Designing a minibinder against lumazine synthase

An aspartate is the landmark of this site, a negative charge on a helix that also carries glutamate, arginine, isoleucine and alanine. It belongs to our target, 6,7-dimethyl-8-ribityllumazine synthase from Chloroflexota. All structures here are computed, and whether a change raises or lowers binding is a prediction that no measurement has confirmed.

Target sequence: MTGQEKGIGLSVGIVVAQFNKDITERLLDGAIASLGSTGVSQDDITIVWVPGTFEIPSTTNIMAISKKFDALICLGAVIKGDTDHDKYISYSASGGIAKIAINNNLPIIFGILTTDNIEQAYQRCGGRDSKYIATPRGTEKPSDDVNVKDVAVGNVGFNAGLDAVHMANVFKSINSL

Starting binder, 70 residues: MYRILQARDRRGRPWTAVLRRDDGEPAVSLFVNDEPYARVERHAPEIVDALERAAREGRDLVEALAEALR

Predicted complex (target, then binder):
């Protein structure tokens, strides 16, 4: 069975880390955008900010146990050099989140970036600023005049919102058998 | 607090704008056809208003954005 990218009637919770907020706020904007694009009502999106990625699993567990959501999304950014244990923090959060999802039969989307530097993080959260914004002639993609280093390769938060809706619908389909 | 604007341009492509403020000046993040398109911090509420008007009036969203950025 495949999920539908149709968010009408779904309730989605988002746990987002404040650490590296310039990155994580862009991930959040992406998730909100994709949830909205699938029809999830603004009133059915719950956003909870936590200090850092380490606090995501416990917060996510409380939200999962509440039974108020059709899916959860975890957003964070861990950049090499921020702490001595950068990779351990990401791996620990990944394992905790996976266990919570299994224990609650609830889709929980992992949208936590782990990158070698801040430029990679910006490229994966929609870019630092509007440098490839279309000219008055309507360029939708970067042109030859745009600095290639500043071009985003996507937004992991946007994809996480699509995945949340997709998996919520997959679970609903399974449960309706 | 945040605001979502959804529209379609003349080519039928979905546009989504997320206007949000946490603890500073508001910013708008724009997505076109599921891809990041722009993020603008200056005059973000006015940009969203201009895009909403253009969508209602059937005007070109890229041109409306360019005008709002001037």
């Amino acid at each position: 069975m495949t999920g539908q990218e149709k968010g009408i009637g779904l309730s989605v919770g988002i746990v987002v880390a404040q650490f590296n907020k310039d990155i994580t706020e862009r991930l959040l904007d992406g998730a909100i955008a994709s949830l909205g694009s699938t029809g999830v009502s603004q009133d059915d999106i719950t956003i909870v900010w936590v200090p850092g990625t380490f606090e995501i699993p416990s917060t996510t567990n409380i939200m999962a146990i509440s039974k108020k959501f059709d899916a959860l999304i975890c957003l964070g950014a861990v950049i090499k050099g921020d702490t001595d244990h950068d990779k351990y923090i990401s791996y620990s959060a990944s394992g905790g989140i996976a266990k919570i999802a299994i224990n609650n039969n609830l889709p929980i989307i992992f949208g936590i970036l782990t990158t070698d530097n801040i430029e990679q993080a910006y490229q994966r959260c929609g870019g630092r600023d509007s440098k490839y914004i279309a000219t008055p002639r309507g360029t939708e993609k970067p042109s030859d005049d745009v600095n290639v280093k500043d071009v985003a390769v996507g937004n992991v938060g946007f994809n996480a919102g699509l995945d949340a809706v997709h998996m919520a619908n997959v679970f609903k389909s399974i449960n309706s058998l | 607090m945040y605001r979502i604007l959804q529209a379609r341009d003349r080519r039928g492509r979905p546009w989504t704008a997320v206007l949000r403020r946490d603890d500073g000046e508001p910013a708008v993040s724009l997505f076109v056809n599921d891809e990041p398109y722009a993020r603008v911090e200056r005059h973000a509420p006015e940009i969203v208003d201009a895009l909403e008007r253009a969508a209602r009036e059937g005007r070109d969203l890229v041109e409306a954005l360019a005008e709002a950025l001037r």

That aspartate is the target's Asp29, and the binder lays a four-stranded sheet across its helix. Each variant is compared with the parent, the best design so far. Substituted residues always belong to the binder, and the partners they touch belong to the target.

1. What happens with Thr16 to Val, Asp34 to Gly and Val48 to Ser? Thr16 rests on the target's Ala33, Asp34 lies against Phe158, and Val48 has no steady partner. The modelled interface improves, and this variant becomes the parent. Val16 stays on Ala33, Gly34 only grazes Phe158, and Ser48 remains free. Valine may suit the nonpolar alanine better, but the contacts show no clear gain, and the binder's Tyr2 and Tyr37 even lose interactions.

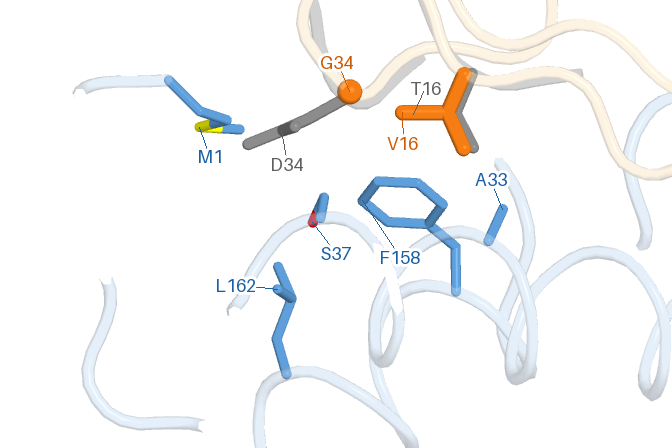
Thr16 to Val and Asp34 to Gly near the target's Ala33 and Phe158, with old side chains gray, new ones orange and target residues blue. Dashes in these pictures mark polar contacts in a single prediction; some don't hold up in repeat predictions, and the text doesn't count them.

2. How does the binder take Pro36 to Met with Ala66 to Arg? Pro36 sits against the target's Gly126 and Gly154, while Ala66 makes no lasting contact. Predicted affinity is about unchanged, so the parent stays. In a shifted pose, Met36 keeps only Gly126 and Arg66 forms a salt bridge with Glu140. Loss and gain may cancel.

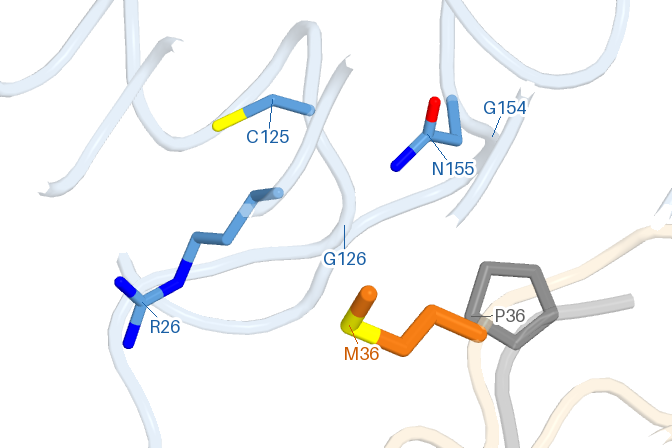
Pro36 to Met, with the target's Gly126, Gly154 and Asn155.

3. What about Arg8 to Glu, Ser29 to Tyr, Phe31 to Val and Ala38 to Phe? Arg8 is free, and Ala38 brushes the target's Ser130 and Ile133. Ser29 hydrogen-bonds to Asp29, and Phe31 covers Asp29, Gly30, Ala33, Asn155 and Phe158. The variant scores far below the parent, and cannot be placed reliably on the target. Removing a broad ring while enlarging two small residues plausibly spoils the fit, though no single cause is isolated.

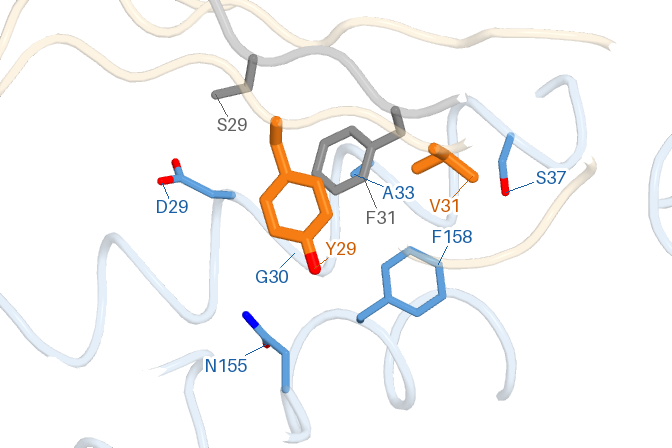
Phe31 to Val and Ser29 to Tyr, with the target's Asp29, Ala33 and Phe158.

4. Where do Tyr2 to Leu, Pro14 to Ser, Tyr37 to Val and Glu52 to Arg lead? Tyr2 lies on the target's Ile32 and Ile47, with a backbone hydrogen bond to Gln42. Tyr37 skims Ser130 and Ile133, and the other two have no regular partner. The variant scores level with the parent, which is kept. Leu2 meets Ile32, Gln42 and Ile45, and Val37 meets Tyr132. These nonpolar contacts may offset the shifted binder's loss of a salt bridge from its Glu41 to Arg26.

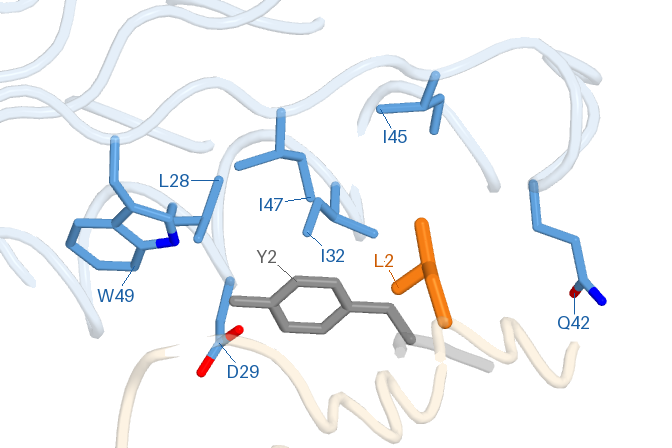
Tyr2 to Leu, with the target's Ile32, Gln42, Ile45 and Ile47.

5. What follows from Gly34 to Asp, Pro36 to Met and Glu41 to Ala? Gly34 grazes the target's Phe158, Pro36 touches Gly126 and Gly154, and Glu41 pairs with Arg26. Predicted affinity falls sharply, and no dependable binding mode emerges. Asp34 and Met36 have each appeared in designs that docked, so suspicion falls on the lost charge pair or on the combination.

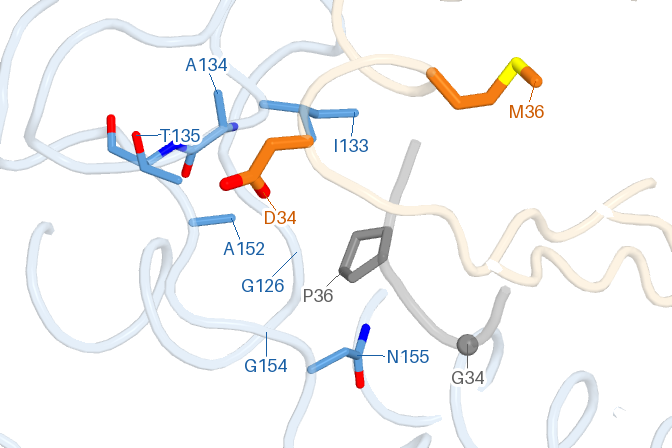
Pro36 to Met and Gly34 to Asp, laid onto the parent's pose near the target's Gly126, Gly154 and Asn155.

6. And Tyr2 to Leu with Tyr37 to Val, on their own? Tyr2 again starts on the target's Ile32, Ile47 and Gln42, and Tyr37 lightly touches Ser130 and Ile133. The modelled interface deteriorates. Leu2 sits as in variant 4, but Val37 merely brushes Ser130 through Tyr132. As the pose moves, the binder's Phe31 loses Asn155 and Pro36 loses Gly154, so looser packing may be the cost.

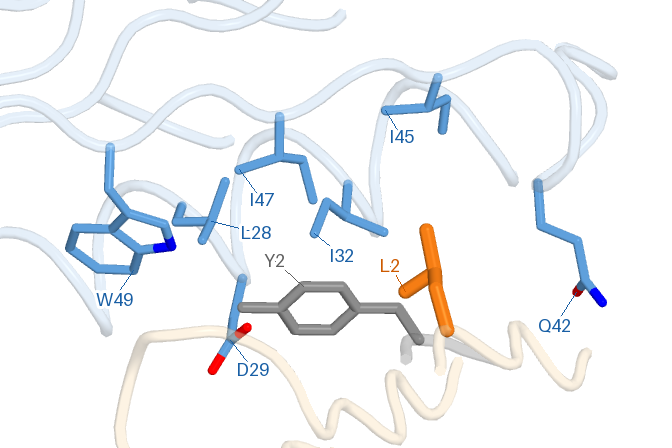
Tyr2 to Leu, beside the target's Ile32, Gln42 and Ile45.

7. How do Arg20 to Gln and Arg39 to Ser fare? Both arginines form salt bridges with the target's Glu25 and Asp29, although Arg39 also lies against the like-charged Arg26. The pair is predicted to impair binding severely. In the shifted complex, Gln20 hydrogen-bonds to Asp29 and Ser39 makes a backbone hydrogen bond with Ser130. Neutral groups are probably poor replacements for positive charges facing an acidic patch.

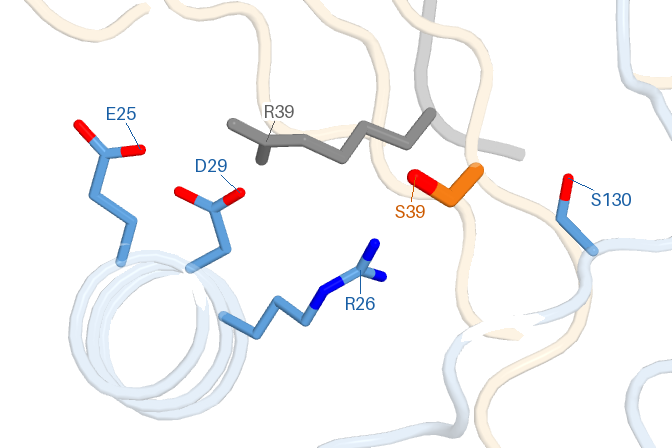
Arg39 to Ser, with the target's Glu25, Arg26, Asp29 and Ser130.

8. What comes of Gln6 to Lys with Ala66 to Arg? Gln6 hydrogen-bonds to the backbone of the target's Gly36, and Ala66 has no steady partner. Predicted affinity rises, and both substitutions pass into the new parent. Lys6 keeps the bond, Arg66 finds no lasting contact this time, and a shift restores the hydrogen bond from the binder's Tyr2 to the Gln42 backbone. Lysine may suit the carbonyls at the end of the target's helix, but its share is not isolated.

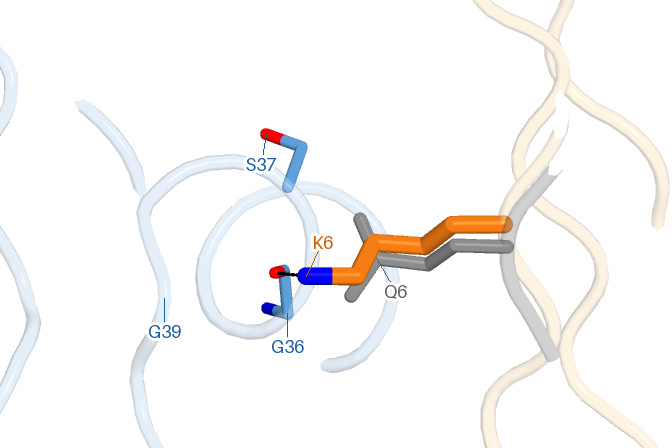
Gln6 to Lys, with the target's Gly36, Ser37 and Gly39.

9. What do two charge reversals, Glu35 to Arg and Arg42 to Asp, do? Glu35 pairs with the target's Arg137, while Arg42 has no regular contact. They are expected to hurt, and the parent stands. The pose moves, Asp42 gains a salt bridge with Lys131, and Arg35 only grazes Lys149. The new pair may not repay the old one, particularly with Arg35 now near another positive charge.

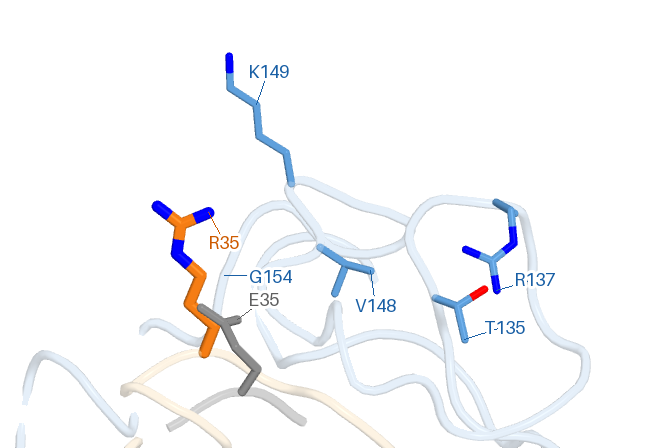
Glu35 to Arg, with the target's Arg137 and Lys149.

10. Do Asp22 to Ser, Arg42 to Asp and Val62 to Leu matter? None of the three old residues holds a steady contact in this parent. The variant scores below it. The pose shifts, Ser22 and Asp42 stay free, and Leu62 just reaches the target's Gly138. These contacts do not explain the decline.

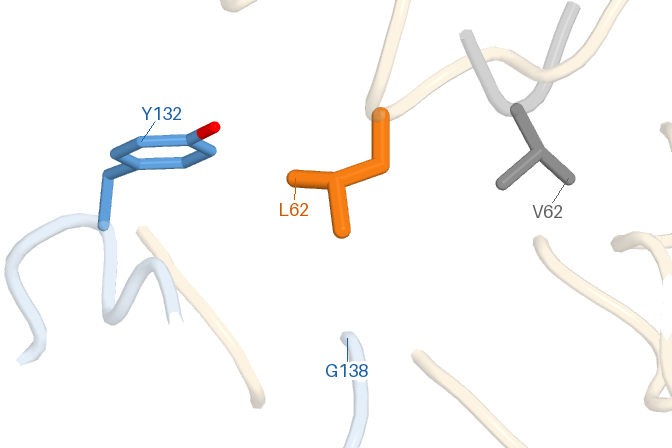
Val62 to Leu, with the old binder laid onto the new pose near the target's Tyr132 and Gly138.

11. What of Tyr2 to Leu, Val18 to Arg, Phe31 to Tyr and Tyr37 to Asn? Tyr2 contacts the target's Ile32, Gln42 and Ile47, and Val18 sits on Asp29, Ile32 and Ala33. Phe31 spans its patch from Asp29 to Phe158, and Tyr37 pairs backbone to backbone with Tyr132. The modelled interface deteriorates badly, leaving no trustworthy placement. A long charged residue and an added hydroxyl may crowd the largely nonpolar centre, though all four changes remain suspects.

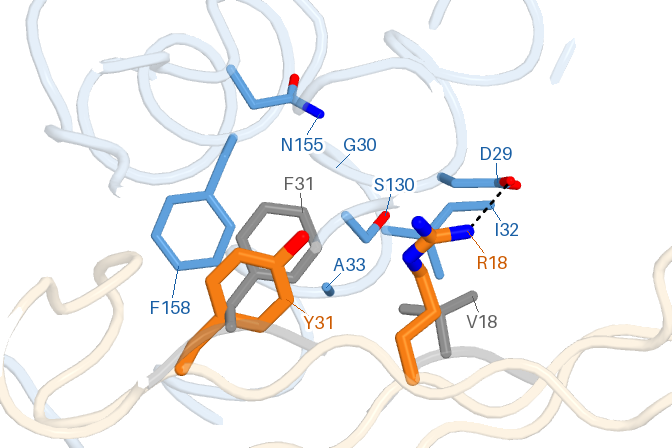
Phe31 to Tyr and Val18 to Arg, with the target's Asp29, Ile32, Ala33 and Phe158.

12. How about Arg20 to Asn with Arg39 to His? Both arginines bridge to the target's Glu25 and Asp29, and Arg39 also touches Arg26 and pairs with the Ser130 backbone. Predicted affinity falls. Asn20 hardly reaches Asp29, and His39 retains only Arg26. As in variant 7, shorter, largely neutral side chains leave the acids unpaired. Why the penalty is smaller here is unclear.

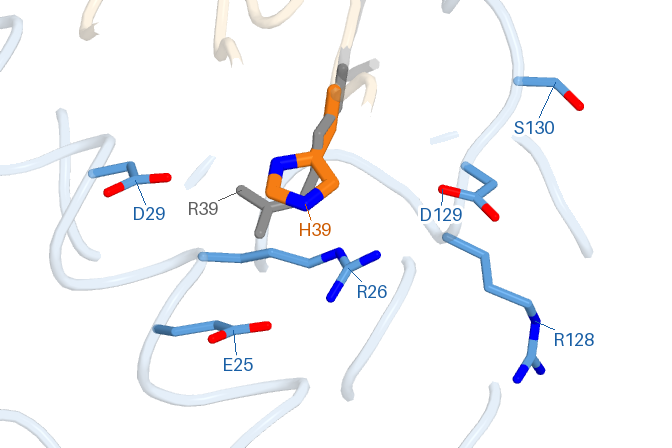
Arg39 to His, with the target's Glu25, Arg26 and Asp29.

13. What is the effect of Gly34 to Ala with Tyr37 to Arg? Gly34 lightly touches the target's Phe158, and Tyr37 shares a backbone hydrogen bond with Tyr132. The variant scores far below the parent. Ala34 has no steady contact, Arg37 only skims Tyr132 and Ala134, and the binder's Arg39 loses Glu25 as the pose moves. Glycine may permit a loop shape that alanine resists, or arginine may unsettle the backbone pairing.

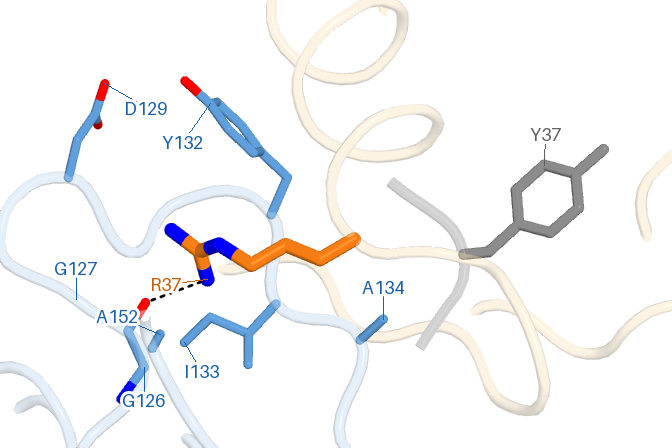
Tyr37 to Arg, with the old binder laid onto the new pose near the target's Tyr132, Ile133 and Ala134.

14. Where do Tyr2 to Ile, Ala27 to Leu, Phe31 to Leu and Arg39 to Lys take us? Tyr2 touches the target's Ile32, Gln42 and Ile47, and Ala27 brushes Asp29. Phe31 covers its broad patch, and Arg39 bridges to Glu25 and Asp29. The set is expected to hurt greatly. In the altered pose, Ile2 touches Ile32, Ile45 and Ile47 but loses the Gln42 hydrogen bonds, and Leu27 is free. Leu31 keeps only Ala33, and Lys39 only Glu25. Several anchors seem to loosen together.

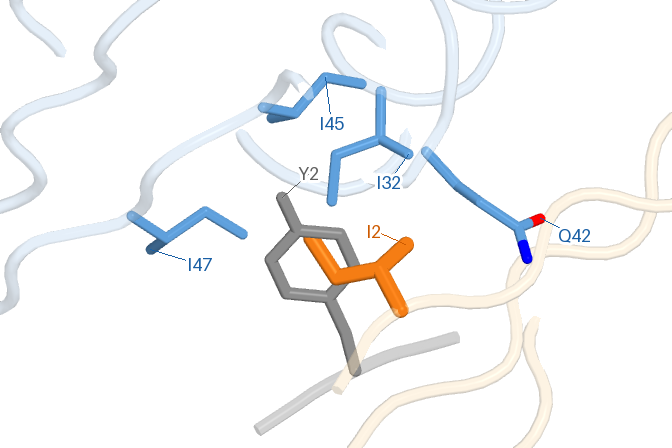
Tyr2 to Ile, with the target's Ile32, Gln42, Ile45 and Ile47.

15. What happens when Tyr2 to Leu and Tyr37 to Val join Arg42 to Asp? Tyr2 lies on the target's Ile32 and Ile47 and bonds to Gln42, Tyr37 pairs with the Tyr132 backbone, and Arg42 is free. Predicted affinity falls steeply. Leu2 touches Ile32 and Gln42 without hydrogen bonds, Val37 grazes Lys131 and Tyr132, and Asp42 finds no partner. The shift also costs the binder's Arg20 its bridge to Glu25, which may add to the damage.

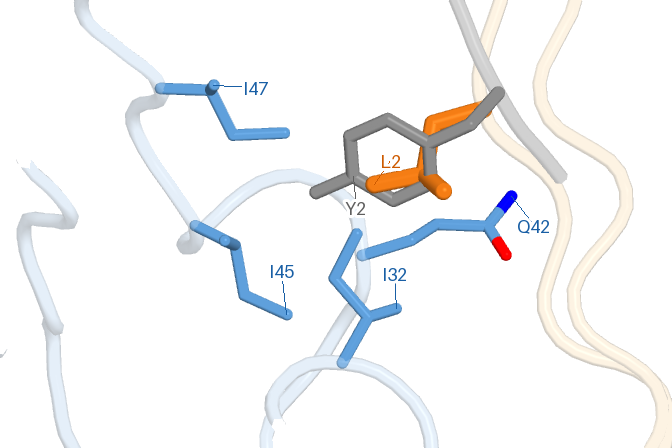
Tyr2 to Leu, near the target's Ile32 and Gln42.

16. How does Tyr2 to Leu do alongside Trp15 to Gln, Asp22 to Leu and Ile47 to Val? Of the old residues, only Tyr2 steadily touches the target, at Ile32, Gln42 and Ile47. The variant is predicted to improve binding and becomes the parent. Leu2 holds Ile32 and a backbone hydrogen bond to Gln42, Leu22 brushes Glu25, and Gln15 and Val47 are free. The binder resettles: its Val16 gains Ser37 and its Arg20 gains Leu28 and the Glu25 backbone, although Arg39 loses Glu25. Removing an acid near Glu25 may help, yet Ser22 did not rescue variant 10, so the credit stays with the group.

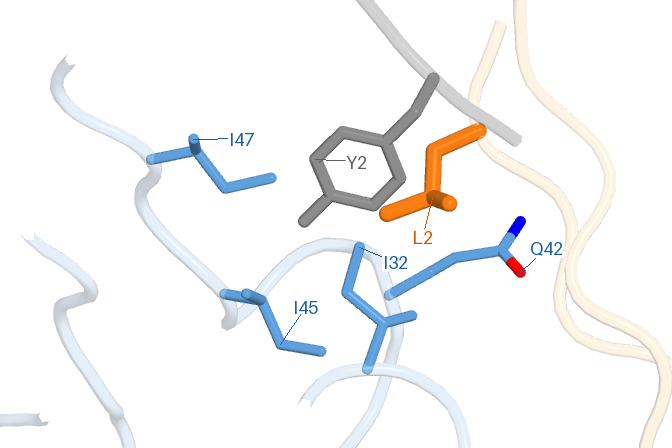
Tyr2 to Leu, with the target's Ile32, Gln42 and Ile47.

17. What do Ile4 to Leu, Arg13 to Lys, Phe31 to Tyr and Glu41 to Tyr bring? Ile4 contacts the target's Ile32, Gly36 and Gln42, Arg13 is free, Phe31 occupies its usual patch, and Glu41 now rests on Ser130. The modelled interface deteriorates markedly. Leu4 keeps the same partners, Lys13 stays free, and Tyr41 grazes Ala134. Tyr31 hydrogen-bonds to Asn155 and the Gly30 backbone, but the binder's Pro36 leaves Gly154 and Asn155. Making room for the hydroxyl may cost more than its bonds return.

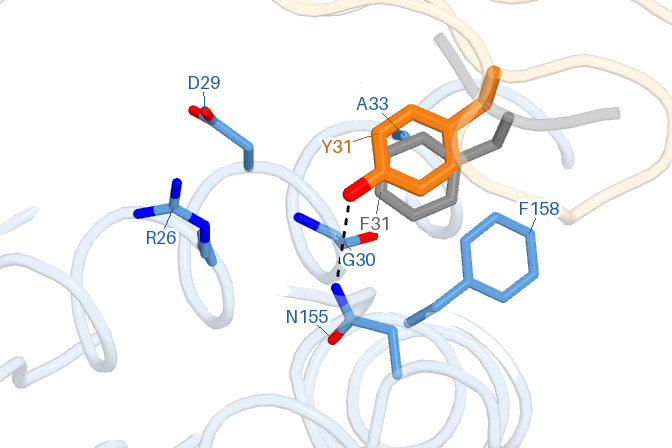
Phe31 to Tyr, with the target's Gly30, Ala33, Asn155 and Phe158.

18. What results from Leu2 to Arg, Phe31 to Leu and Pro36 to Asn? Leu2 touches the target's Ile32 and Gln42, Phe31 spans Asp29 to Phe158, and Pro36 meets Gly126, Gly154 and Asn155. The variant scores far below the parent. In a shifted pose, Arg2 bridges to Asp29 but gives up Gln42, and Asn36 bonds to the backbones of Cys125 and Gly126. Leu31 again keeps only Ala33. New polar links apparently cannot replace the lost packing.

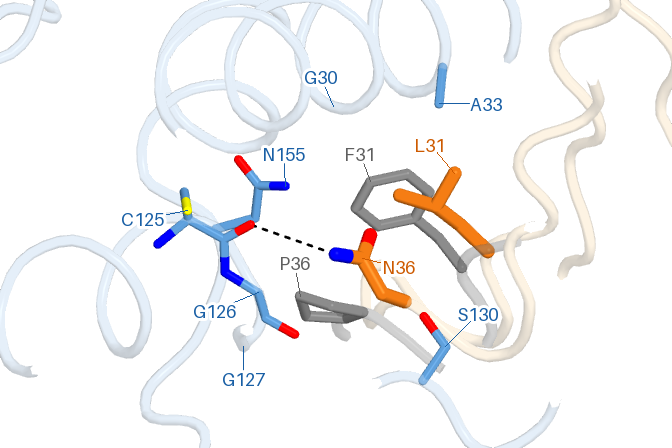
Pro36 to Asn and Phe31 to Leu, with the target's Ala33, Cys125, Gly126 and Asn155.

The best design is variant 16, which also carries the substitutions of variants 1 and 8. It scores far above the starting binder, and its interface is predicted with confidence.

Final sequence: MLRILKARDRRGRPQVAVLRRLDGEPAVSLFVNGEPYARVERHAPEVSDALERAAREGRDLVEALREALR

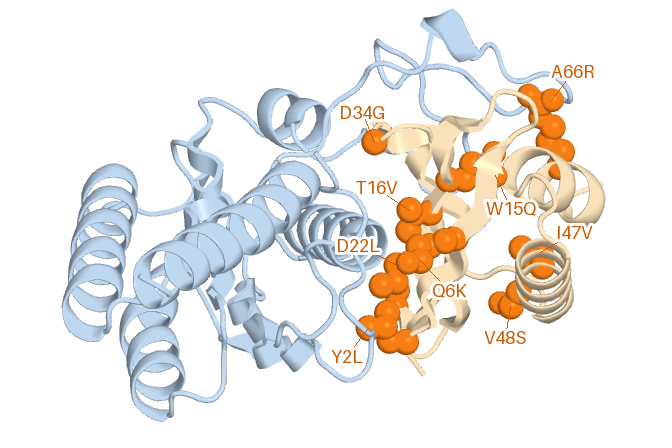
The whole final complex, with the target pale blue, the binder pale orange and side chains that differ from the start as orange spheres.

What, then, does this target want? Since substitutions always came in groups, the answer rests on patterns. The predictions favor phenylalanine at binder position 31, spread over the target's Asp29, Gly30, Ala33, Asn155 and Phe158; every variant with valine, leucine or tyrosine there scores far lower. They favor arginines at binder positions 20 and 39, facing the acidic patch of Glu25 and Asp29, with the binder's small Ser29 adding a hydrogen bond to Asp29.

Around this centre, the favored design sets its nonpolar Leu2, Ile4, Val16 and Val18 along the target's Ile32 and Ala33, and its Lys6 bonds to the Gly36 backbone. On the other flank, it keeps Gly34 in the loop, Pro36 against the target's Gly126, Gly154 and Asn155, and Tyr37 on a strand that pairs backbone to backbone with the target's loop from Ser130 to Ala134.

The predictions argue against neutralizing both arginines, replacing the binder's Tyr37, which never comes with a gain, or putting aspartate at binder position 42, which always comes with a loss. Above all, they discourage giving up packing around the binder's Phe31 and Pro36 for an extra hydrogen bond or salt bridge.